Target: methyltransferase from Nitratidesulfovibrio sp. HK-II

Target sequence: MGEDDDRFISIGDLCVRMLREAMPVSALGMVLDIGCGYGRLAHALLRDKGFTGRYYGLDILPQQIAWCQEHLGQDGRAHFRHLDLHNARYNPAGKYTVKDLDFSAMPRMDAVTFYSVFTHMYEADIRAYLQLAAPLLRPGGSLLCTAFLLNESSDEGERTGTTRYPMPHRLNAHARYFNAEDPLHAIGYAESAFLGLIGECGLRVDKVVPGSWCGRPVDGPFDPYQDMIIARRKD

Starting nanobody binder, numbered sequentially along its chain: DVQLVESGGGLVQPGGSLRLSCAASESSISDEDMAWYRQGPGEQRELVAVIFTDGDIDYADSVKGRFTISRDNAKNMVYLLMSNLRPEDTAVYYCNRFLFRPWGQGTQVTVSS

In silico complex, binder last:
């Protein structure tokens, strides 16, 4: 109960803190949380007195969704869905791909979130998710994602041995990864290439907050751990 | 692959009721989250109601309290009971697995005096 529950709660609070960089909680009328896991964002939002909106959590792991439905699904504001999507690391027997999805009829979203999702994906799947999510945003809505952005700071952390995820293995000109036997364990993308990818998908990057994952000093009152990116729909 | 056929639409007066049916074939829907959507004249298709495999249900604000989604897994059917219909409910109504393509033909509901 104690330490694991405390970490779950603190990670959920961090997720809400990240969302507050985009908008106040009272403005979150419709939230889509892709890769919701055990529902740490949902749990934090449902306890926040300012949250009166509606939440959808999607995940490819059926056990995590079952837990969310049992423990968080009693609140009529939150809904959880298992998507049987293929992922070589997490769901290798998955029947569908992201290309089989159609979000076009969903309500427009104030926020679409990808907490620790793109760090486990190849570029083609990241692009597909961004292409699904961008038109779903309401005017003034935000996409929030986290990533391992490769830049001078991450290179310094590798040289000094202070990074938690060294990425010596090259996938291509823009991507490197941590685990030789399992690239989807942790993938990093060159910062300019990743931000460019977001731009190609109809979004404008509004904010990037570097995290401490690569050993960089924390400069502000806020450490997202992974690098946080907030993007908005292009006009 | 599952095939879905919508039926039960028609012309109805304001304040009236209709029951839409969605017959699934080729595969069971018992393990699928199922939804009703609609597309009004000149509008984008929008979510109306969803019923999840665990029995959880969500409605669009515009229909809450007037529409009821239900399912009968033994008959491989999904239903939408529409009450207190308004002219704004006029649309083609579609049944589908929640968040997946492709789309069927739908069934027309017209609410007119």
């Amino acid at each position: 109960m104690g330490e694991d529950d405390d970490r779950f709660i603190s990670i959920g609070d961090l997720c809400v803190r990240m969302l507050r960089e985009a908008m106040p909680v009272s403005a979150l009328g419709m939230v889509l949380d892709i890769g919701c896991g055990y529902g740490r964002l949902a749990h934090a939002l449902l306890r926040d007195k300012g949250f009166t909106g509606r939440y959808y959590g999607l995940d490819i792991l059926p056990q995590q969704i079952a837990w969310c439905q049992e423990h968080l699904g009693q609140d009529g504001r939150a809904h959880f869905r298992h998507l049987d999507l293929h992922n070589a690391r997490y769901n290798p027997a998955g029947k569908y791909t992201v290309k089989d999805l159609d979000f076009s009829a969903m309500p427009r979203m104030d926020a679409v979130t990808f907490y620790s999702v793109f760090t486990h994906m190849y570029e083609a799947d990241i692009r597909a998710y961004l292409q699904l999510a961008a038109p779903l945003l309401r005017p003034g809505g935000s996409l929030l994602c986290t990533a391992f952005l490769l830049n001078e700071s991450s290179d310094e952390g590798e040289r000094t041995g202070t990074t938690r995820y060294p990425m010596p293995h090259r996938l291509n000109a823009h991507a490197r990864y941590f685990n030789a036997e399992d690239p989807l364990h942790a993938i990093g993308y060159a910062e300019s290439a990743f931000l460019g990818l977001i731009g190609e998908c109809g979004l404008r990057v509004d904010k990037v907050v570097p995290g401490s994952w690569c050993g960089r000093p924390v400069d502000g009152p806020f450490d997202p751990y992974q690098d946080m990116i907030i993007a908005r729909r292009k006009d | 692959d599952v095939q879905l056929v919508e039926s039960g639409g028609g012309l109805v007066q304001p304040g009236g009721s209709l029951r839409l049916s969605c017959a699934a074939s080729e595969s069971s829907i018992s393990d699928e989250d199922m939804a009703w959507y609609r597309q009004g004249p000149g509008e984008q298709r929008e979510l109306v109601a969803v019923i999840f495999t665990d029995g959880d249900i969500d409605y669009a604000d515009s229909v809450k309290g007037r529409f009821t989604i239900s399912r009968d897994n033994a008959k491989n059917m999904v239903y939408l009971l529409m009450s207190n219909l308004r002219p704004e409910d006029t649309a083609v109504y579609y049944c589908n697995r929640f968040l997946f393509r492709p789309w069927g033909q739908g069934t027309q509901v017209t609410v007119s005096s």

All structures and binding effects here are computed predictions, not experimental findings.

## Variant 1

Q: Up, down or flat: predicted binding after the binder mutations D33→Y and R101→Y?

A: Far down, so the starting design remains the parent sequence. In it, D33 in CDR1 forms a salt bridge with target R81, and R101 in CDR3 lies against the acidic target residues D100 and D102. The variant cannot be placed reliably on the target. Lost charge pairing may be the cause, but neither mutation can be singled out.

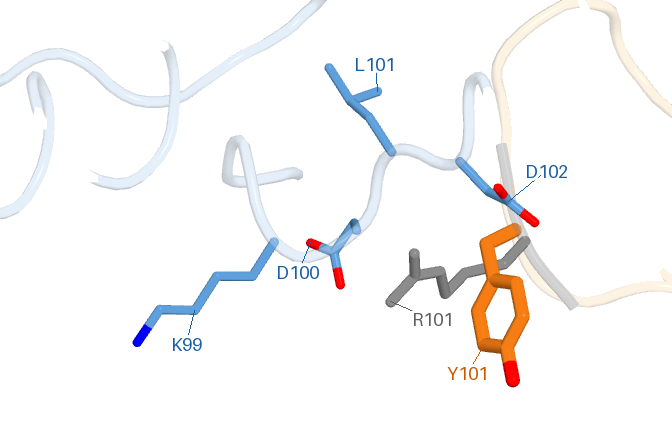
R101→Y beside target K99, D100, L101 and D102, with the old side chain gray, the new one orange and target residues blue. Dashes in these pictures mark polar contacts in a single prediction; the text goes by what most predictions agree on, which may be fewer bonds.

## Variant 2

Q: Does F100→Y strengthen or weaken the modelled complex?

A: It strengthens it, and this variant becomes the parent sequence. Either ring at this CDR3 position rests against target Y96, D100 and L101. Tyrosine gives up contact with target L83 but hydrogen-bonds to the backbone of target D84, plausibly a benefit of its hydroxyl. Shifts elsewhere may also count: binder E32 engages target K95 and Y96, while binder D33 leaves target R81.

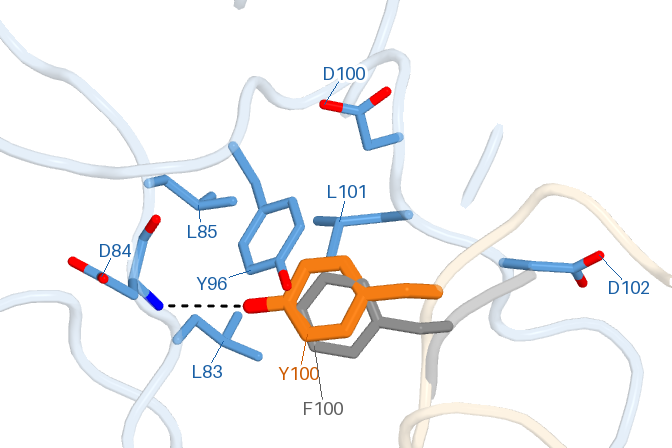
F100→Y among target L83, D84, Y96, D100 and L101.

## Variant 3

Q: Where does the variant with D54→V and L99→M land relative to the parent sequence?

A: Below it in predicted binding, so it is set aside. Binder D54 only grazes target Q69, and valine finds no lasting partner. M99 keeps leucine's contacts with target L58, F103 and M106 and adds target R81. Binder D56 loses a salt bridge to that arginine, which may contribute, though the two mutations' effects cannot be separated.

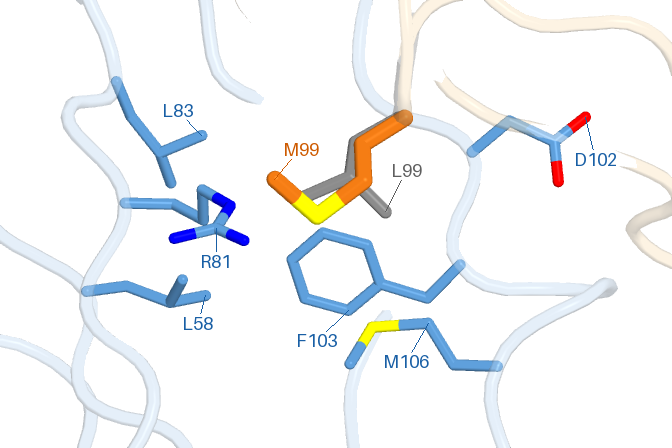
L99→M with target L58, R81, F103 and M106.

## Variant 4

Q: Can you tell me whether L99→M with Y100→L improves or worsens predicted binding?

A: It improves it greatly, and both mutations enter the parent sequence. M99 keeps the hydrophobic contacts with target L58, F103 and M106 and the backbone hydrogen bond to target D102. L100 loses the bond to target D84 but still touches target Y96, D100 and L101, and binder D33 regains its salt bridge with target R81. Two aliphatic side chains may fit better together here, although the contacts do not explain so large a gain.

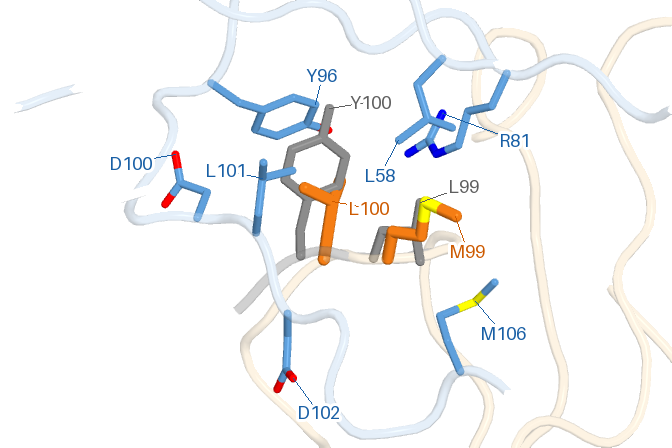
L99→M and Y100→L with target L58, Y96, D100, L101, D102 and M106.

## Variant 5

Q: In which direction do D58→S and L100→W push predicted binding?

A: Sharply downward, and the parent sequence stands. Binder D58 in CDR2 forms a salt bridge with target R54, hydrogen-bonds to target Y56 and touches target H79. Serine removes that charge, while tryptophan may crowd the space beside target Y96 and L101. No dependable binding position emerges, so both explanations are tentative.

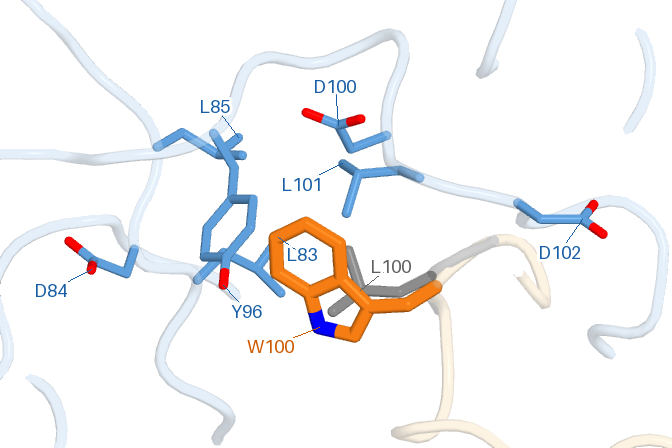
L100→W near target L83, Y96, D100 and L101.

## Variant 6

Q: Is predicted binding worse or better with M99→Y and R101→N?

A: Worse, and neither is kept. Backbone pairing with target D100 and D102 survives. However, Y99 touches target A105 in place of L58, and N101 lacks arginine's hydrogen bond to the backbone of target K99. Binder L47 also loses its backbone bond to target A105. The rigid ring may suit the hydrophobic patch less well, or the lost positive charge may matter.

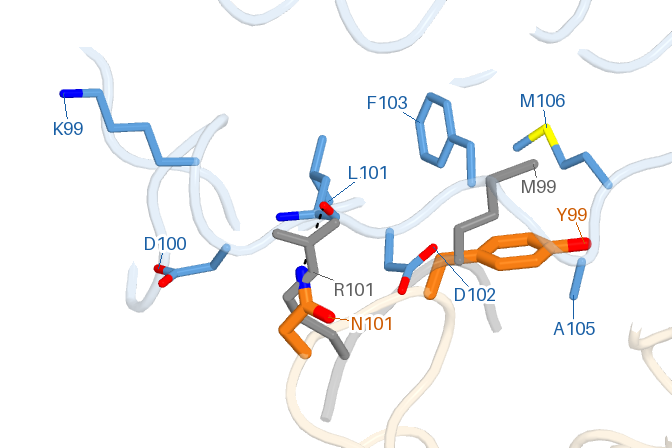
M99→Y and R101→N with target K99, D100, D102, F103, A105 and M106.

## Variant 7

Q: Is computed binding up, down or flat after D33→E and D58→V?

A: Far down, leaving the parent sequence unchanged. E33 preserves the salt bridge with target R81. V58 still touches target H79 but cannot make the polar bonds to target R54 and Y56. That makes valine the likelier cause, though it is not tested alone.

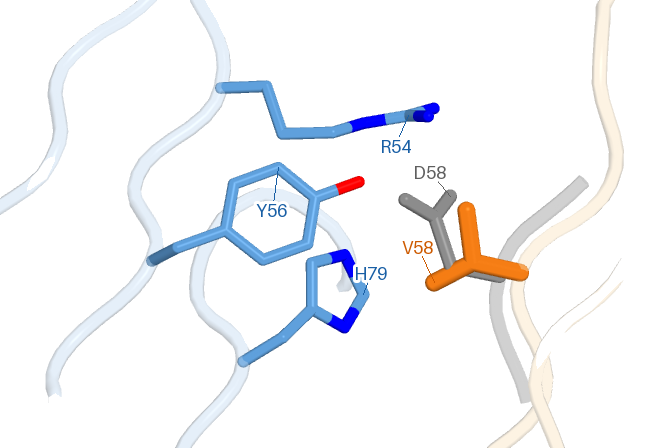
D58→V beside target R54, Y56 and H79.

## Variant 8

Q: Does D56→Y strengthen or weaken the predicted complex?

A: It weakens it severely and is dropped. Like aspartate, tyrosine hydrogen-bonds to target H79, and it also leans against that residue. Yet binder F52 loses target H79 and F80, and binder D54 loses target Q69. The larger ring seems to gain its contact by displacing its CDR2 neighbors.

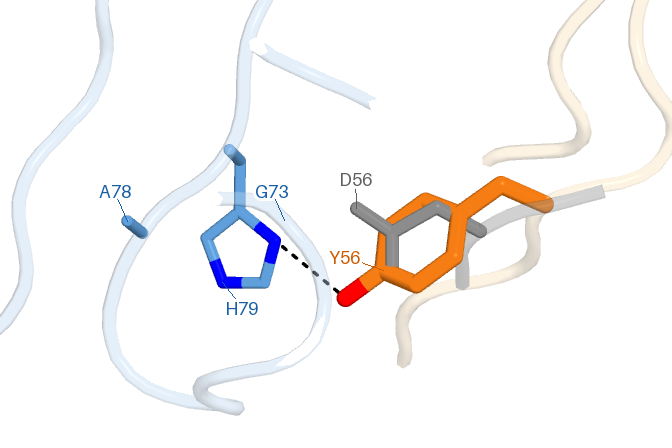
D56→Y near target G73, A78 and H79.

## Variant 9

Q: Where do I57→L and L100→R put predicted binding relative to the parent sequence?

A: Far below it, so both are discarded. Binder residue 57 only brushes target H79 in either form. R100 keeps target Y96 but loses target D100 and L101, and binder E32 loses its salt bridge with target K95. A long, charged side chain probably fits this partly hydrophobic site poorly, though L57 may share the blame.

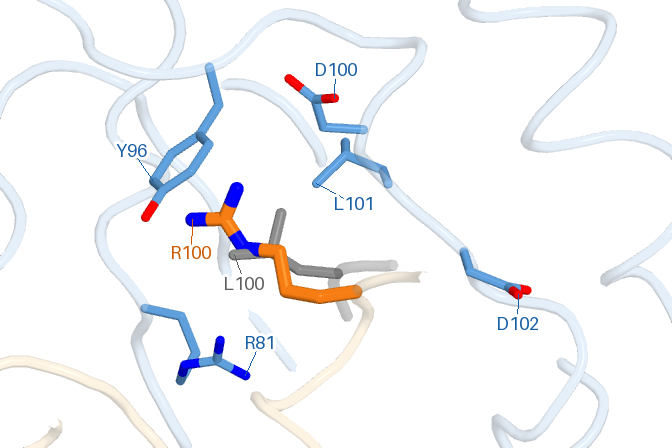
L100→R with target R81, Y96, D100 and L101.

## Variant 10

Q: Can you tell me whether D58→E improves or worsens modelled binding?

A: It worsens it greatly, so D58 stays. Glutamate carries the same charge, yet it leaves target R54, Y56 and H79 and pairs with target R81, which binder D33 no longer contacts. The binder appears to shift on the target, suggesting that this position needs aspartate's short reach as well as its charge.

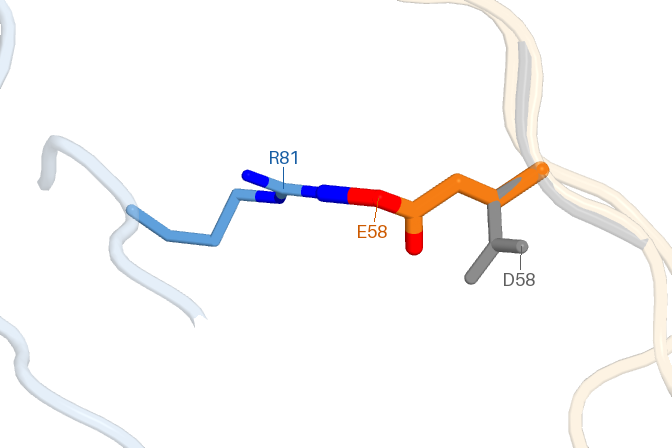
D58→E with target R81, the old binder laid onto the new pose.

## Variant 11

Q: Which way do D33→N and D54→Y move predicted binding?

A: Steeply downward, and neither carries forward. N33 loses the salt bridge with target R81 and only skims target H82. Y54 keeps target Q69 and hydrogen-bonds to the backbone of target F80, but binder F52 loses its contact with that phenylalanine. The lost charge, a disturbed CDR2 or both could be responsible.

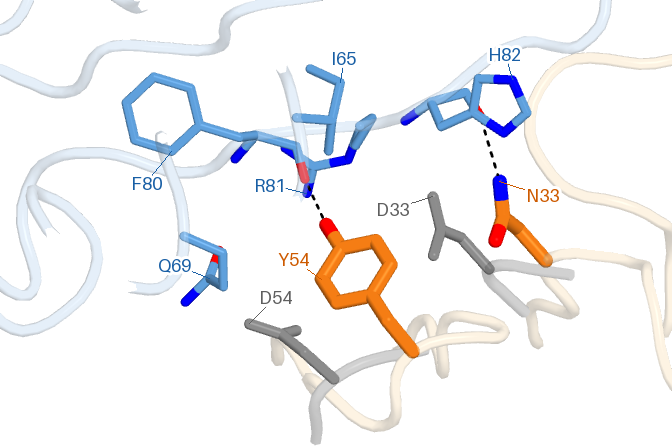
D54→Y and D33→N with target Q69, F80, R81 and H82.

## Variant 12

Q: Is binding expected to be worse or better with D54→G?

A: Neither; it is about the same, and the parent sequence is retained. Glycine gives up the contact with target Q69, while the backbone of binder Y59 gains a hydrogen bond to target R54. Either the aspartate contributes little or the new bond offsets its loss.

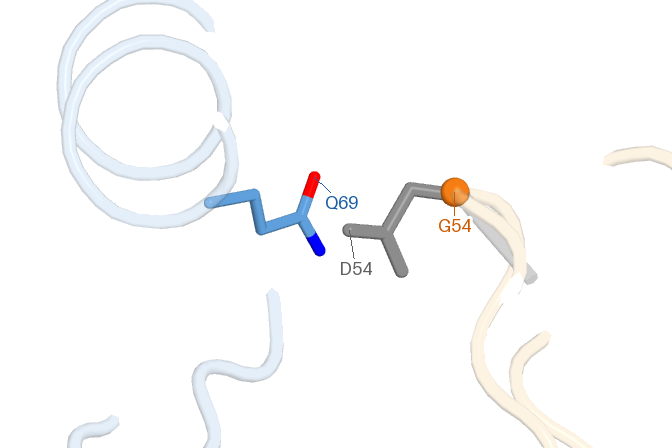
D54→G beside target Q69.

## Variant 13

Q: Up, down or flat: modelled binding after Y59→I?

A: Roughly flat, so the parent sequence keeps Y59. Both residues make only glancing contact with target R54, which probably explains why exchanging a ring for a branched chain matters so little.

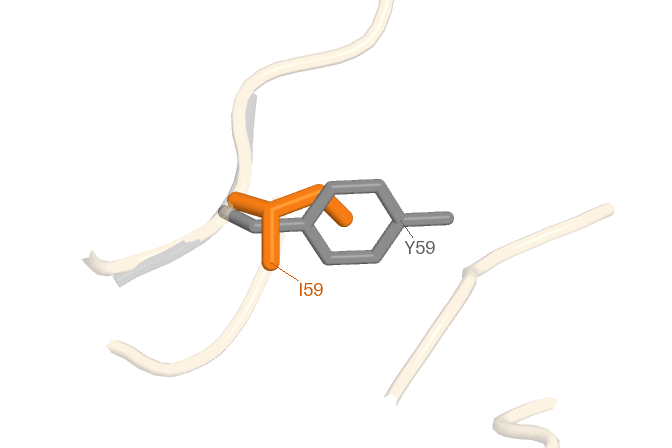
Y59→I, with no target residue close enough to draw.

## Variant 14

Q: Do F52→W and R97→M strengthen or weaken the computed complex?

A: They weaken it greatly and are not kept. W52 hydrogen-bonds to target H79 and reaches target Y56 but loses target F80, while binder D56 loses its own bond to that histidine. M97 cannot replace arginine's hydrogen bond to target Y96. Crowding in CDR2 and the missing CDR3 bond are both plausible causes.

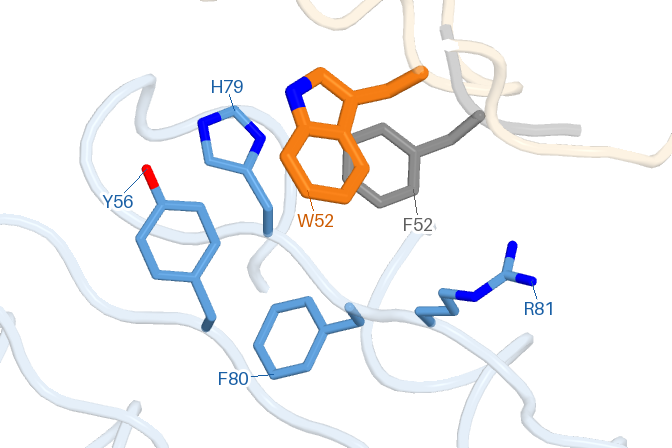
F52→W among target Y56, H79, F80 and R81.

## Variant 15

Q: Where does the variant with D56→L and D58→L fall against the parent sequence?

A: Far below it in predicted binding, so both aspartates stay. Neither leucine holds a contact, and the aspartates' bonds to target R54, Y56 and H79 vanish. Binder F52 and D54 lose contacts too, suggesting that CDR2 lifts away without its polar anchors.

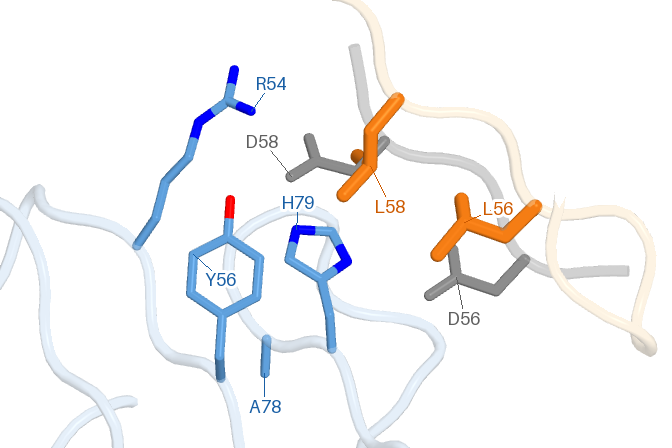
D56→L and D58→L with target R54, Y56, A78 and H79.

## Variant 16

Q: Is predicted binding worse or better with D33→S and R101→K?

A: Better, and both join the parent sequence. S33 touches target R81 without a salt bridge, so that charge pair appears dispensable. K101 loses hydrogen bonds to the backbone of target K99 and L101, but keeps the backbone bond to target D100 and now also touches target D102. Elsewhere, binder F52 reaches target Y56, binder T53 hydrogen-bonds to target Q69, and binder L100 meets target L83. The loops may settle more closely, though neither mutation can take the credit alone.

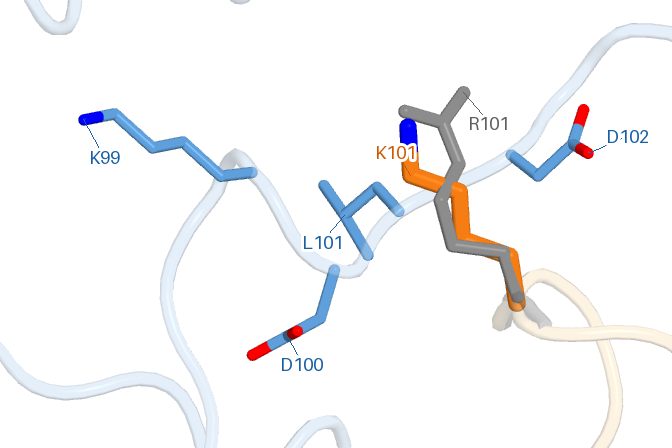
R101→K beside target K99, D100, L101 and D102.

## The final design

Variant 16 is the best overall. It carries D33→S, L99→M, F100→L and R101→K, has a confidently modelled interface, and is predicted to bind far better than the starting design.

Final sequence: DVQLVESGGGLVQPGGSLRLSCAASESSISDESMAWYRQGPGEQRELVAVIFTDGDIDYADSVKGRFTISRDNAKNMVYLLMSNLRPEDTAVYYCNRFMLKPWGQGTQVTVSS

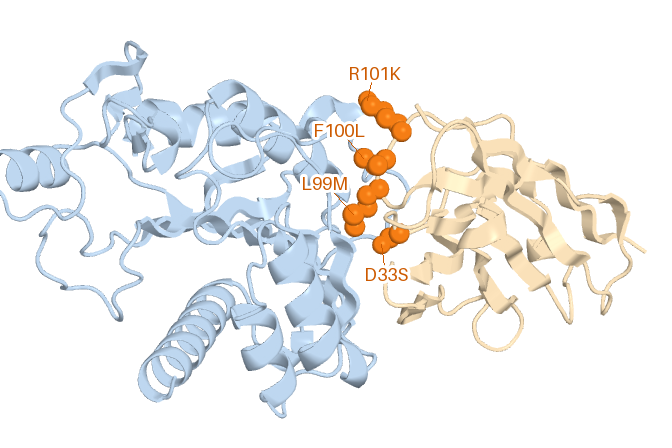
The final complex, with the target pale blue, the binder pale orange and side chains that differ from the start as orange spheres.

## What this target wants

In CDR3, the predictions favor methionine at 99 against target L58, F103 and M106, together with leucine at 100 against target L83, Y96 and L101. They favor a positive residue at 101 beside target D100 and D102, whose backbone pairs with the loop. Lysine does best there, in combination with a small serine at binder position 33.

In CDR2, they favor aspartate at 58 for target R54 and Y56, aspartate at 56 for target H79, and phenylalanine at 52 for target H79 and F80. The binder tolerates glycine at 54 or isoleucine at 59.

The clearest changes to avoid are replacing binder D58, even with glutamate, and putting a bulky ring at 56. Tryptophan at 52, tyrosine at 99, tryptophan or arginine at 100, and uncharged residues at 97 or 101 also look unfavorable, although each is seen only alongside a second mutation.